# Nanobody edits against a Paenibacillus nucleotidyltransferase domain protein

The target is a polymerase beta nucleotidyltransferase domain-containing protein from Paenibacillus, possibly a single domain of it.

Target sequence: MKKLSDQPDHLLIEQGLTSSQLEEIVNILVEHVNPASIILFGSFAKKKSRPDSDMDLAYIPDQQKPDAYERFRIAALIADKTGREVDLIDFEQASPVLRAQIIDSGLLLYEPDSLKRQLLFMRSLKEYAMLNEERREIIESRMREEPL

Starting nanobody, numbered sequentially along the chain: EVQLVESGGGLVQPGGSLRLSCAASGFTFRNYGMSWVRQAPGKGLEWIGRIRNRGSTDYNPSLKSLVTISRDNSKNTLYLQMNSLRAEDTATYYCARPLSMVTVDDNSVDGLAYWGQGTTVTVSS

Predicted complex (target, then binder):
Amino acid sequence: MKKLSDQPDHLLIEQGLTSSQLEEIVNILVEHVNPASIILFGSFAKKKSRPDSDMDLAYIPDQQKPDAYERFRIAALIADKTGREVDLIDFEQASPVLRAQIIDSGLLLYEPDSLKRQLLFMRSLKEYAMLNEERREIIESRMREEPL
Amino acid sequence: EVQLVESGGGLVQPGGSLRLSCAASGFTFRNYGMSWVRQAPGKGLEWIGRIRNRGSTDYNPSLKSLVTISRDNSKNTLYLQMNSLRAEDTATYYCARPLSMVTVDDNSVDGLAYWGQGTTVTVSS
Repeated sequence: MKKLSDQPDHLLIEQGLTSSQLEEIVNILVEHVNPASIILFGSFAKKKSRPDSDMDLAYIPDQQKPDAYERFRIAALIADKTGREVDLIDFEQASPVLRAQIIDSGLLLYEPDSLKRQLLFMRSLKEYAMLNEERREIIESRMREEPL
Repeated sequence: EVQLVESGGGLVQPGGSLRLSCAASGFTFRNYGMSWVRQAPGKGLEWIGRIRNRGSTDYNPSLKSLVTISRDNSKNTLYLQMNSLRAEDTATYYCARPLSMVTVDDNSVDGLAYWGQGTTVTVSS
């Protein structure tokens, strides 16, 4: 079971984000996207951030689904409040490879209910595994045929 | 500073009803799930339930028929409605907030970081 000292806030403070910045990131995304989940990934989640590192954020949309222009504007607002460049990703529009990376190394910042994320994560890992298996079969079939 | 202040406790007759309130300040209330916990005299902590940001609830199965948790995000207030009260419901009742804005789907008190002082409910003739 999770302990208080093992929560994302503790890890994020070690990476140079304040509790105030974390609250502000969430407030902006809740106001403009109202997402099911917010996930920090990339260098911050891997404990390799620098003072000038970009911030990689993904969200799982719920009822609202901002388009690319709206997402760019929301990212700019977060960047203004945090002093960092922000890449903001709609998880449902991410590639299978990017989804797998987010699942592997991401840190949850906000999630009132885990069900939608859990189902989406399971589906995403299944799709990633099926993609890798399909590619393996194609490669192995070509190797066996050895045409000149 | 995170503050949680419970109120509404007191003496109530068996079979009666009572609504407890919890006033929250020092954090963005609407972003956190909230929990109610109780402690009967001489007993351990018993988790009552939680309510998520948008109002969905989980309850301790043994208390599910007796309690309803609600919230008013515009007033930064959490509520516990208790009905058909029994002598065994005599306890100090606490509201509590987890450390993070991620709701953990477990039925325990281990993840609750901030607690009020509690309000005492006595069920007696």

Every effect on binding described here, like every structure, is a computed prediction and not a laboratory measurement.

## Contacts and margins of the three CDR loops

How would you classify the effect of the binder edit Arg30→Tyr on binding: increased, decreased or unchanged?

Decreased, in the prediction. In the starting design, our first baseline, Arg30 of CDR1 only grazes the target's helical residues Asn27 and Val30. With tyrosine there, the nanobody cannot be placed reliably on the target. Such a light contact does not readily explain the loss, and Arg30 stays.

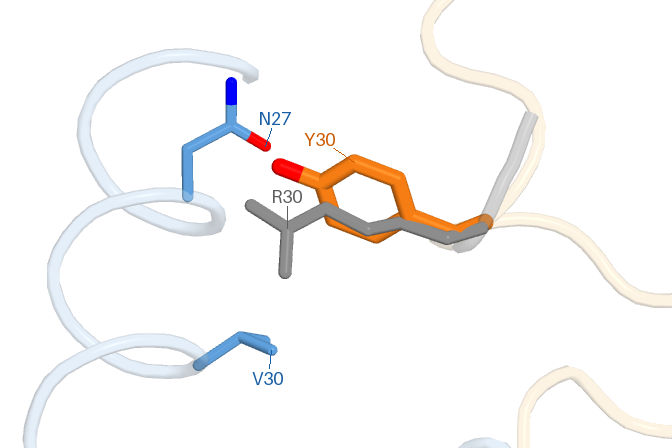
Arg30→Tyr beside target Asn27 and Val30, with the old side chain in gray, the new one in orange and the target's residues in blue. Only one of the repeated predictions is pictured each time, with dashes for its possible hydrogen bonds; the text follows the consensus of the predictions, so the two can differ.

Could Asn53→Ser together with Asp106→Tyr weaken the interaction?

Yes, the pair is predicted to weaken it. In CDR2, Asn53 hydrogen-bonds to target Tyr110 and rests against target Pro112, while Asp106 in CDR3 has no lasting contact. The variant has no dependable docking position. Serine may be too short to keep the hydrogen bond, but this step cannot separate the edits, and neither is kept.

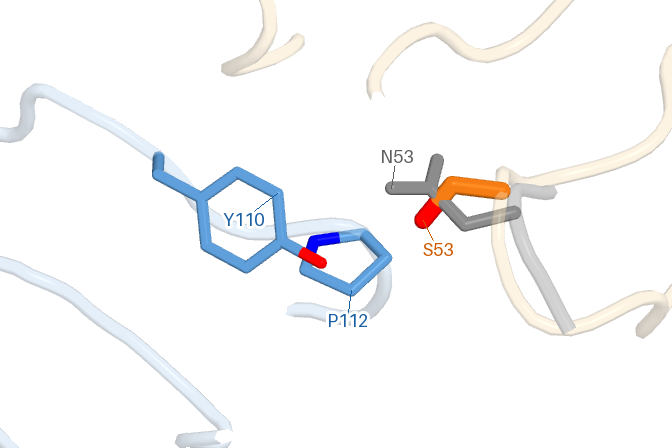
Asn53→Ser, overlaid on the baseline's pose, with target Tyr110 and Pro112.

So if I introduce Asp110→Tyr into the binder, does binding go down?

No, predicted binding holds about steady. This CDR3 position makes no persistent target contact with either side chain, which probably explains why a charge can give way to an aromatic ring. The baseline keeps its aspartate.

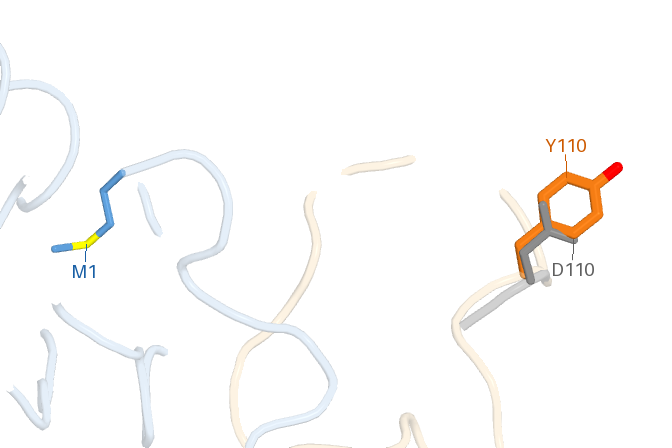
The binder's Asp110→Tyr edit, shown with target Met1.

## Facing the target's helix, strand and neighboring loops

Does Met101→Phe leave binding increased, decreased or unchanged?

Modelled binding is decreased. Met101 in CDR3 lies against Val26 of the target's helix and Tyr110 of its strand, and its backbone hydrogen-bonds to that of target Glu111. The phenylalanine variant finds no convincing placement. A flexible methionine may fit between these surfaces where a rigid ring cannot, and Met101 remains.

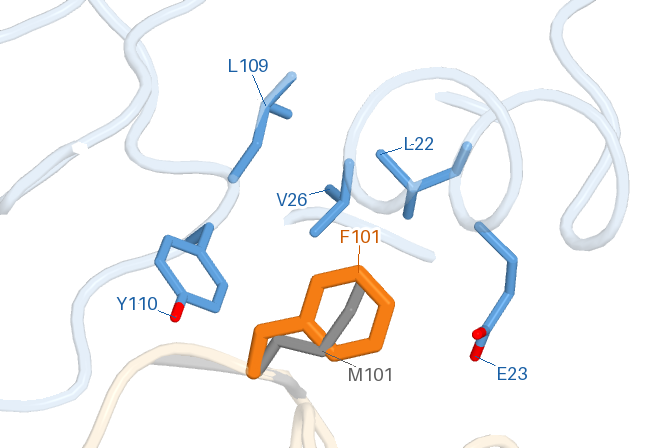
Met101→Phe, overlaid on the baseline's pose, among target Leu22, Glu23, Val26, Leu109 and Tyr110.

Could Asn31→Gly weaken the interaction?

Yes, it is expected to weaken it greatly. Asn31 in CDR1 hydrogen-bonds to Asn27 on the target's helix, and with glycine no reliable complex emerges. Removing the side chain plausibly leaves that surface uncovered and loosens the loop, so the hydrogen bond need not be the cause. The edit is set aside.

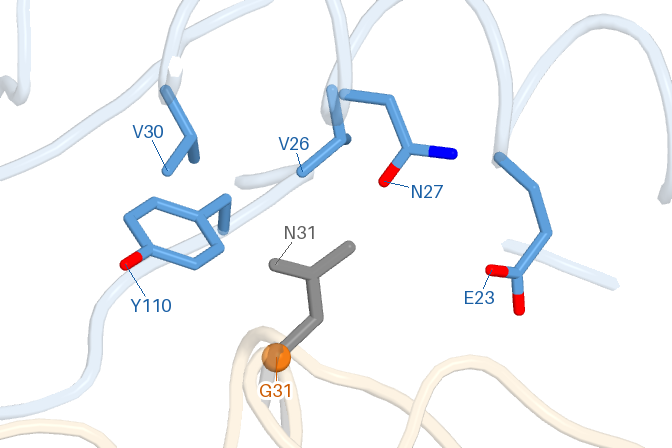
Asn31→Gly, overlaid on the baseline's pose, facing target Glu23, Val26, Asn27, Val30 and Tyr110.

If I introduce Arg54→Tyr, does binding go down?

Yes, predicted binding drops. Arg54 in CDR2 forms a salt bridge with target Asp62 and hydrogen-bonds to target Asn34, as well as to the backbone of Asn34 and Pro35. The variant's placement is uncertain. Tyrosine lacks the positive charge and the spread of hydrogen-bond donors that seem to suit these target loops, and the baseline keeps arginine.

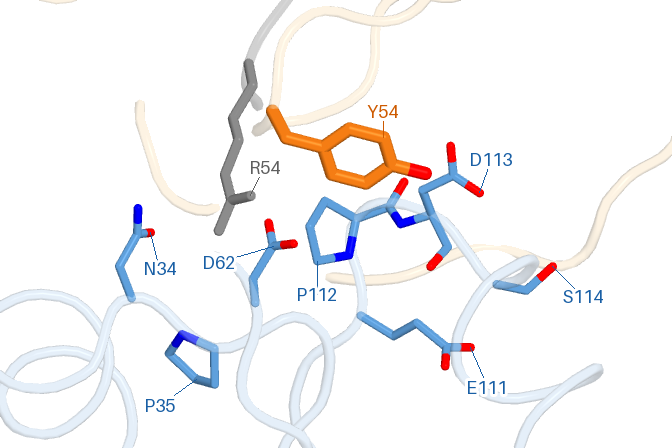
Arg54→Tyr, overlaid on the baseline's pose, with target residues including Asn34, Pro35 and Asp62.

## CDR3 and the CDR2 arginines

How would you classify binding after Ala113→Gly: increased, decreased or unchanged?

Increased, as computed. The binder's Ala113 in CDR3 just brushes target Leu4, and glycine has no stable contact, so the contacts do not explain the gain. Extra backbone freedom might let the loop settle more comfortably. This variant becomes the baseline.

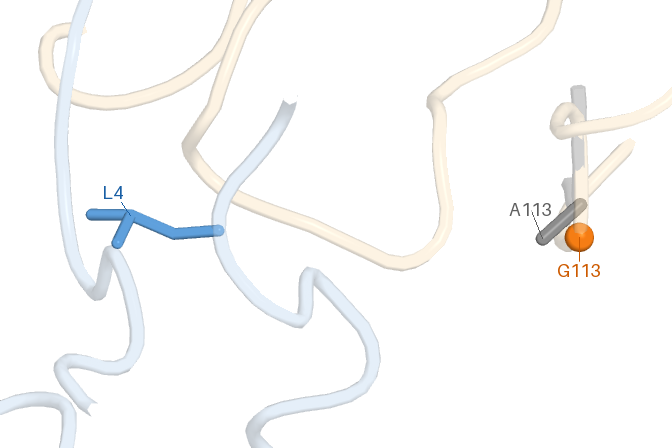
The binder's Ala113→Gly edit, shown with target Leu4.

Could Arg52→Trp combined with Arg54→Lys weaken the interaction?

Yes, the prediction is a large loss. Arg52 in CDR2 hydrogen-bonds to the backbone of target Pro112 and lies against Pro112 and Asp113, while Arg54 engages target Asn34, Pro35 and Asp62. No trustworthy arrangement appears for the variant. Tryptophan may be too bulky, and lysine keeps the charge without arginine's reach, but either edit could be responsible. Both arginines stay.

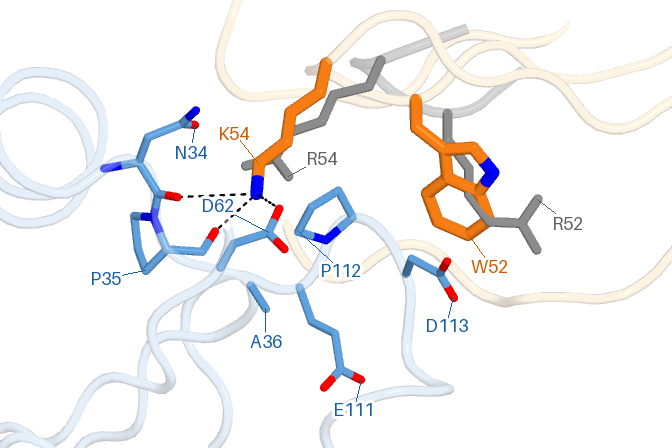
Arg52→Trp and Arg54→Lys with target residues including Asn34, Pro35, Asp62, Pro112 and Asp113.

So if I introduce Val102→Ile, does binding go down?

Yes, modelled binding drops sharply. Val102 in CDR3 nestles against the target's strand at Leu108, Leu109 and Tyr110, and against the adjoining Glu111. Isoleucine adds just one carbon, yet the variant has no well-defined pose. This suggests a snug fit with little spare room, and valine is retained.

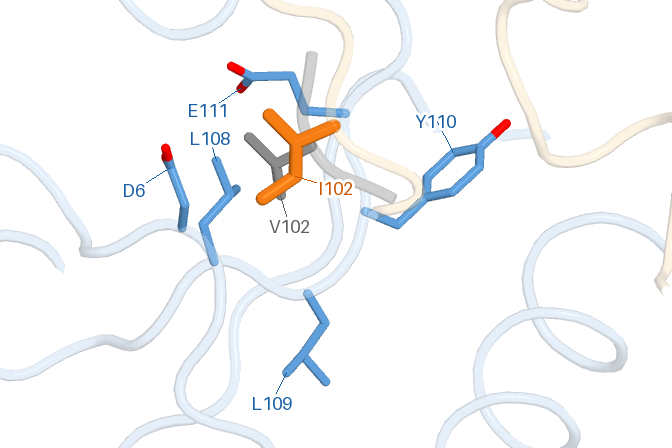
Val102→Ile with target Asp6, Leu108, Leu109, Tyr110 and Glu111.

With both Met101→Asn and Val102→Leu, is binding increased, decreased or unchanged?

Greatly decreased, according to the prediction. In this baseline Met101 touches target Leu22, Val26 and Tyr110, and Val102 covers the strand. The variant cannot be docked with confidence. Asparagine is short and polar for such a greasy patch, and leucine may crowd the strand as isoleucine seems to. Their shares of the loss are unknown, and neither goes forward.

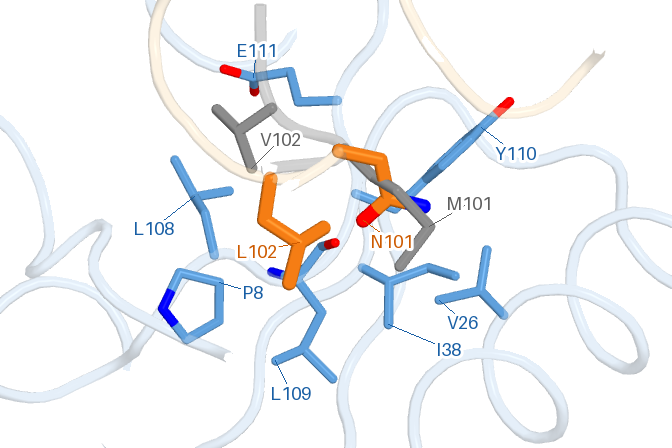
Met101→Asn and Val102→Leu, overlaid on the baseline's pose, with target residues including Val26, Leu108, Leu109 and Tyr110.

## Around the target's N terminus

Could Ser100→Asp weaken the interaction?

Unlikely; it is predicted to stay similar. Ser100 in CDR3 skims target Pro8, whereas aspartate sits against target Lys3 and Ser5, with a salt bridge to the former and a hydrogen bond to the latter. The binder's Val102 and Val104 also reach Lys3, but Met101 loses target Leu22. That loss, or the cost of stripping water from charged groups, may offset the new contacts. The baseline keeps serine.

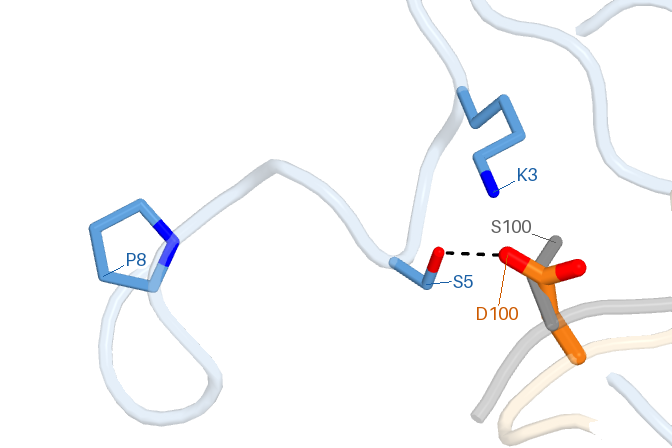
Ser100→Asp with target Lys3, Ser5 and Pro8.

If I introduce Arg54→Gly and Ser100→Arg together, does binding go down?

Yes, computed binding falls steeply. Glycine removes the side chain that engages target Asn34, Pro35 and Asp62, while arginine puts bulk where serine only skimmed target Pro8. The variant has no clear binding position. A cost from losing Arg54 would agree with earlier steps, though Arg100 may contribute. Neither edit is adopted.

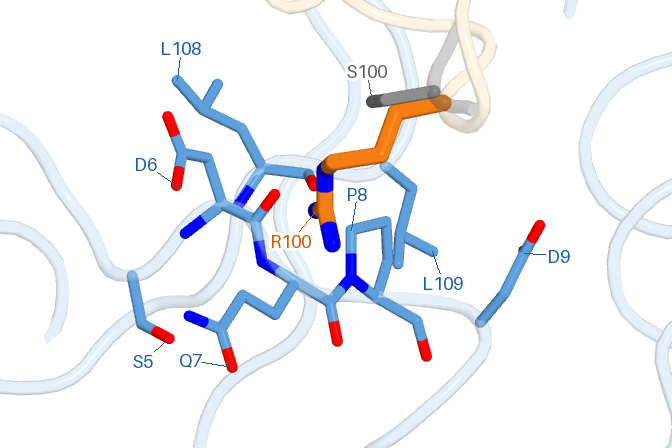
Ser100→Arg, overlaid on the baseline's pose, near target Ser5 through Asp9, Leu108 and Leu109.

How would you classify binding after Val104→Pro: increased, decreased or unchanged?

Predicted binding is increased. Val104 in CDR3 has no consistent contact, and proline only lightly meets target Lys3. Nearby, Met101 gains contact with target Glu23 while Val102 loses target Leu109. Since proline restricts the backbone, the benefit may come from shaping the loop. Pro104 joins Gly113 in the baseline.

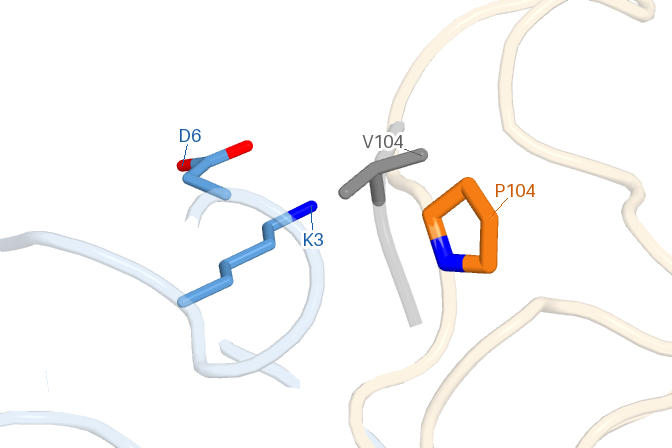
Val104→Pro with target Lys3 and Asp6.

## CDR1 against the helix

Could Tyr32→Glu weaken the interaction?

Yes, a severe weakening is expected. Tyr32 in CDR1 leans on target Glu23 and hydrogen-bonds to it, and the variant yields no reliable pose. Glutamate removes the ring and would bring like charges together, which probably accounts for the loss. Tyr32 stays.

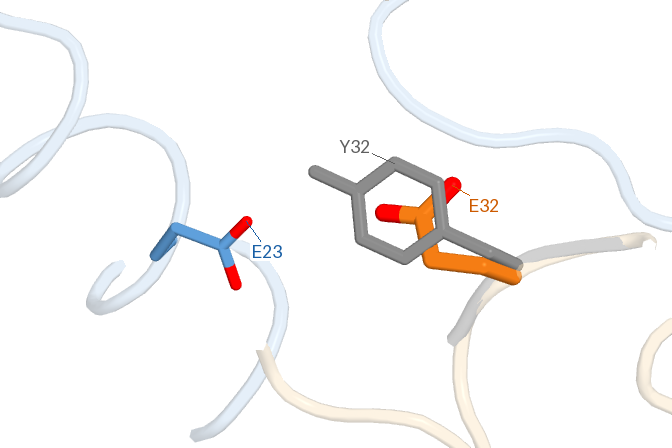
Tyr32→Glu, overlaid on the baseline's pose, beside target Glu23.

So if I introduce Thr28→Asn and Asn31→Leu, does binding go down?

No, predicted binding goes up. Thr28 hydrogen-bonds to target Glu23, and Asn28 does so through its backbone. Asn31, which here bonds to target Asn27 and touches target Tyr110, gives way to a leucine lying across target Glu23, Val26, Asn27 and Val30. Elsewhere, the binder's Thr103 loses its hydrogen bond to the backbone of target Pro112. Nonpolar coverage of the helix may outweigh the lost bonds, which would fit glycine's poor showing at position 31, but neither edit is tested alone. Both enter the baseline.

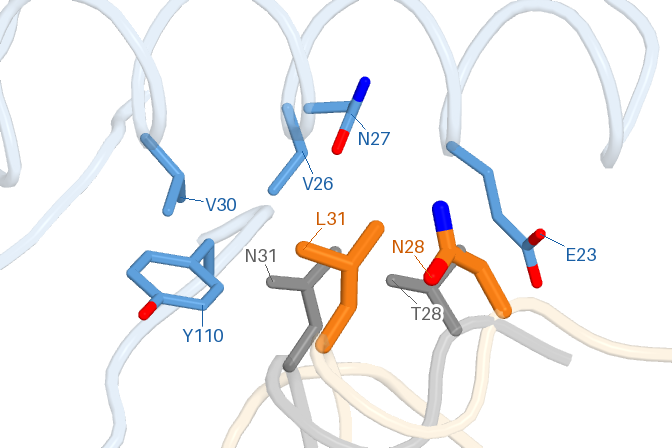
Thr28→Asn and Asn31→Leu with target Glu23, Val26, Asn27, Val30 and Tyr110.

## The whole interface

The best design in the series carries Thr28→Asn, Asn31→Leu, Val104→Pro and Ala113→Gly. It ranks far above the start in predicted binding, and its interface is modelled with moderate confidence.

Its sequence is: EVQLVESGGGLVQPGGSLRLSCAASGFNFRLYGMSWVRQAPGKGLEWIGRIRNRGSTDYNPSLKSLVTISRDNSKNTLYLQMNSLRAEDTATYYCARPLSMVTPDDNSVDGLGYWGQGTTVTVSS

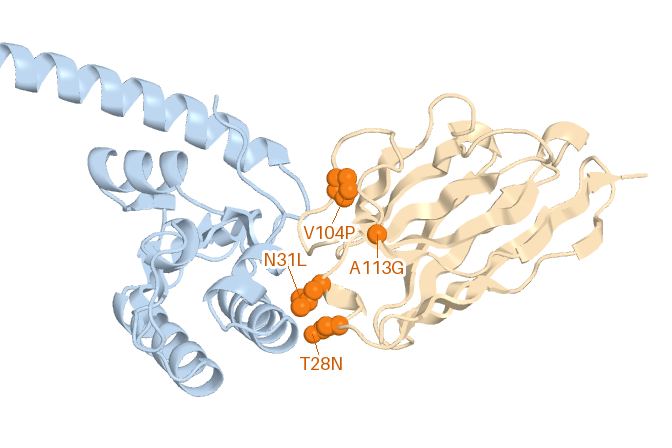
The final complex, with the target in pale blue, the binder in pale orange and the side chains that differ from the start as orange spheres.

At the target's helix and strand, the predictions favor well-fitted nonpolar side chains: flexible Met101, compact Val102 and, alongside Asn28, Leu31. The backbones of the binder's Met101 and Thr103 pair with that of target Glu111.

Around this patch they favor matched polar partners. The binder's Tyr32 meets target Glu23, Arg52 the backbone of target Pro112, Asn53 target Tyr110, and Arg54 target Asn34 and Asp62. The binder's Asp105 also hydrogen-bonds to target Ser114, though no step tests it. Pro104 and Gly113 are favored despite little direct contact, perhaps for the shape they give CDR3.

The predictions argue against tyrosine at binder position 30, glycine at 31, a negative charge at 32, replacing Arg54, an aromatic ring at 101 and extra bulk at 102.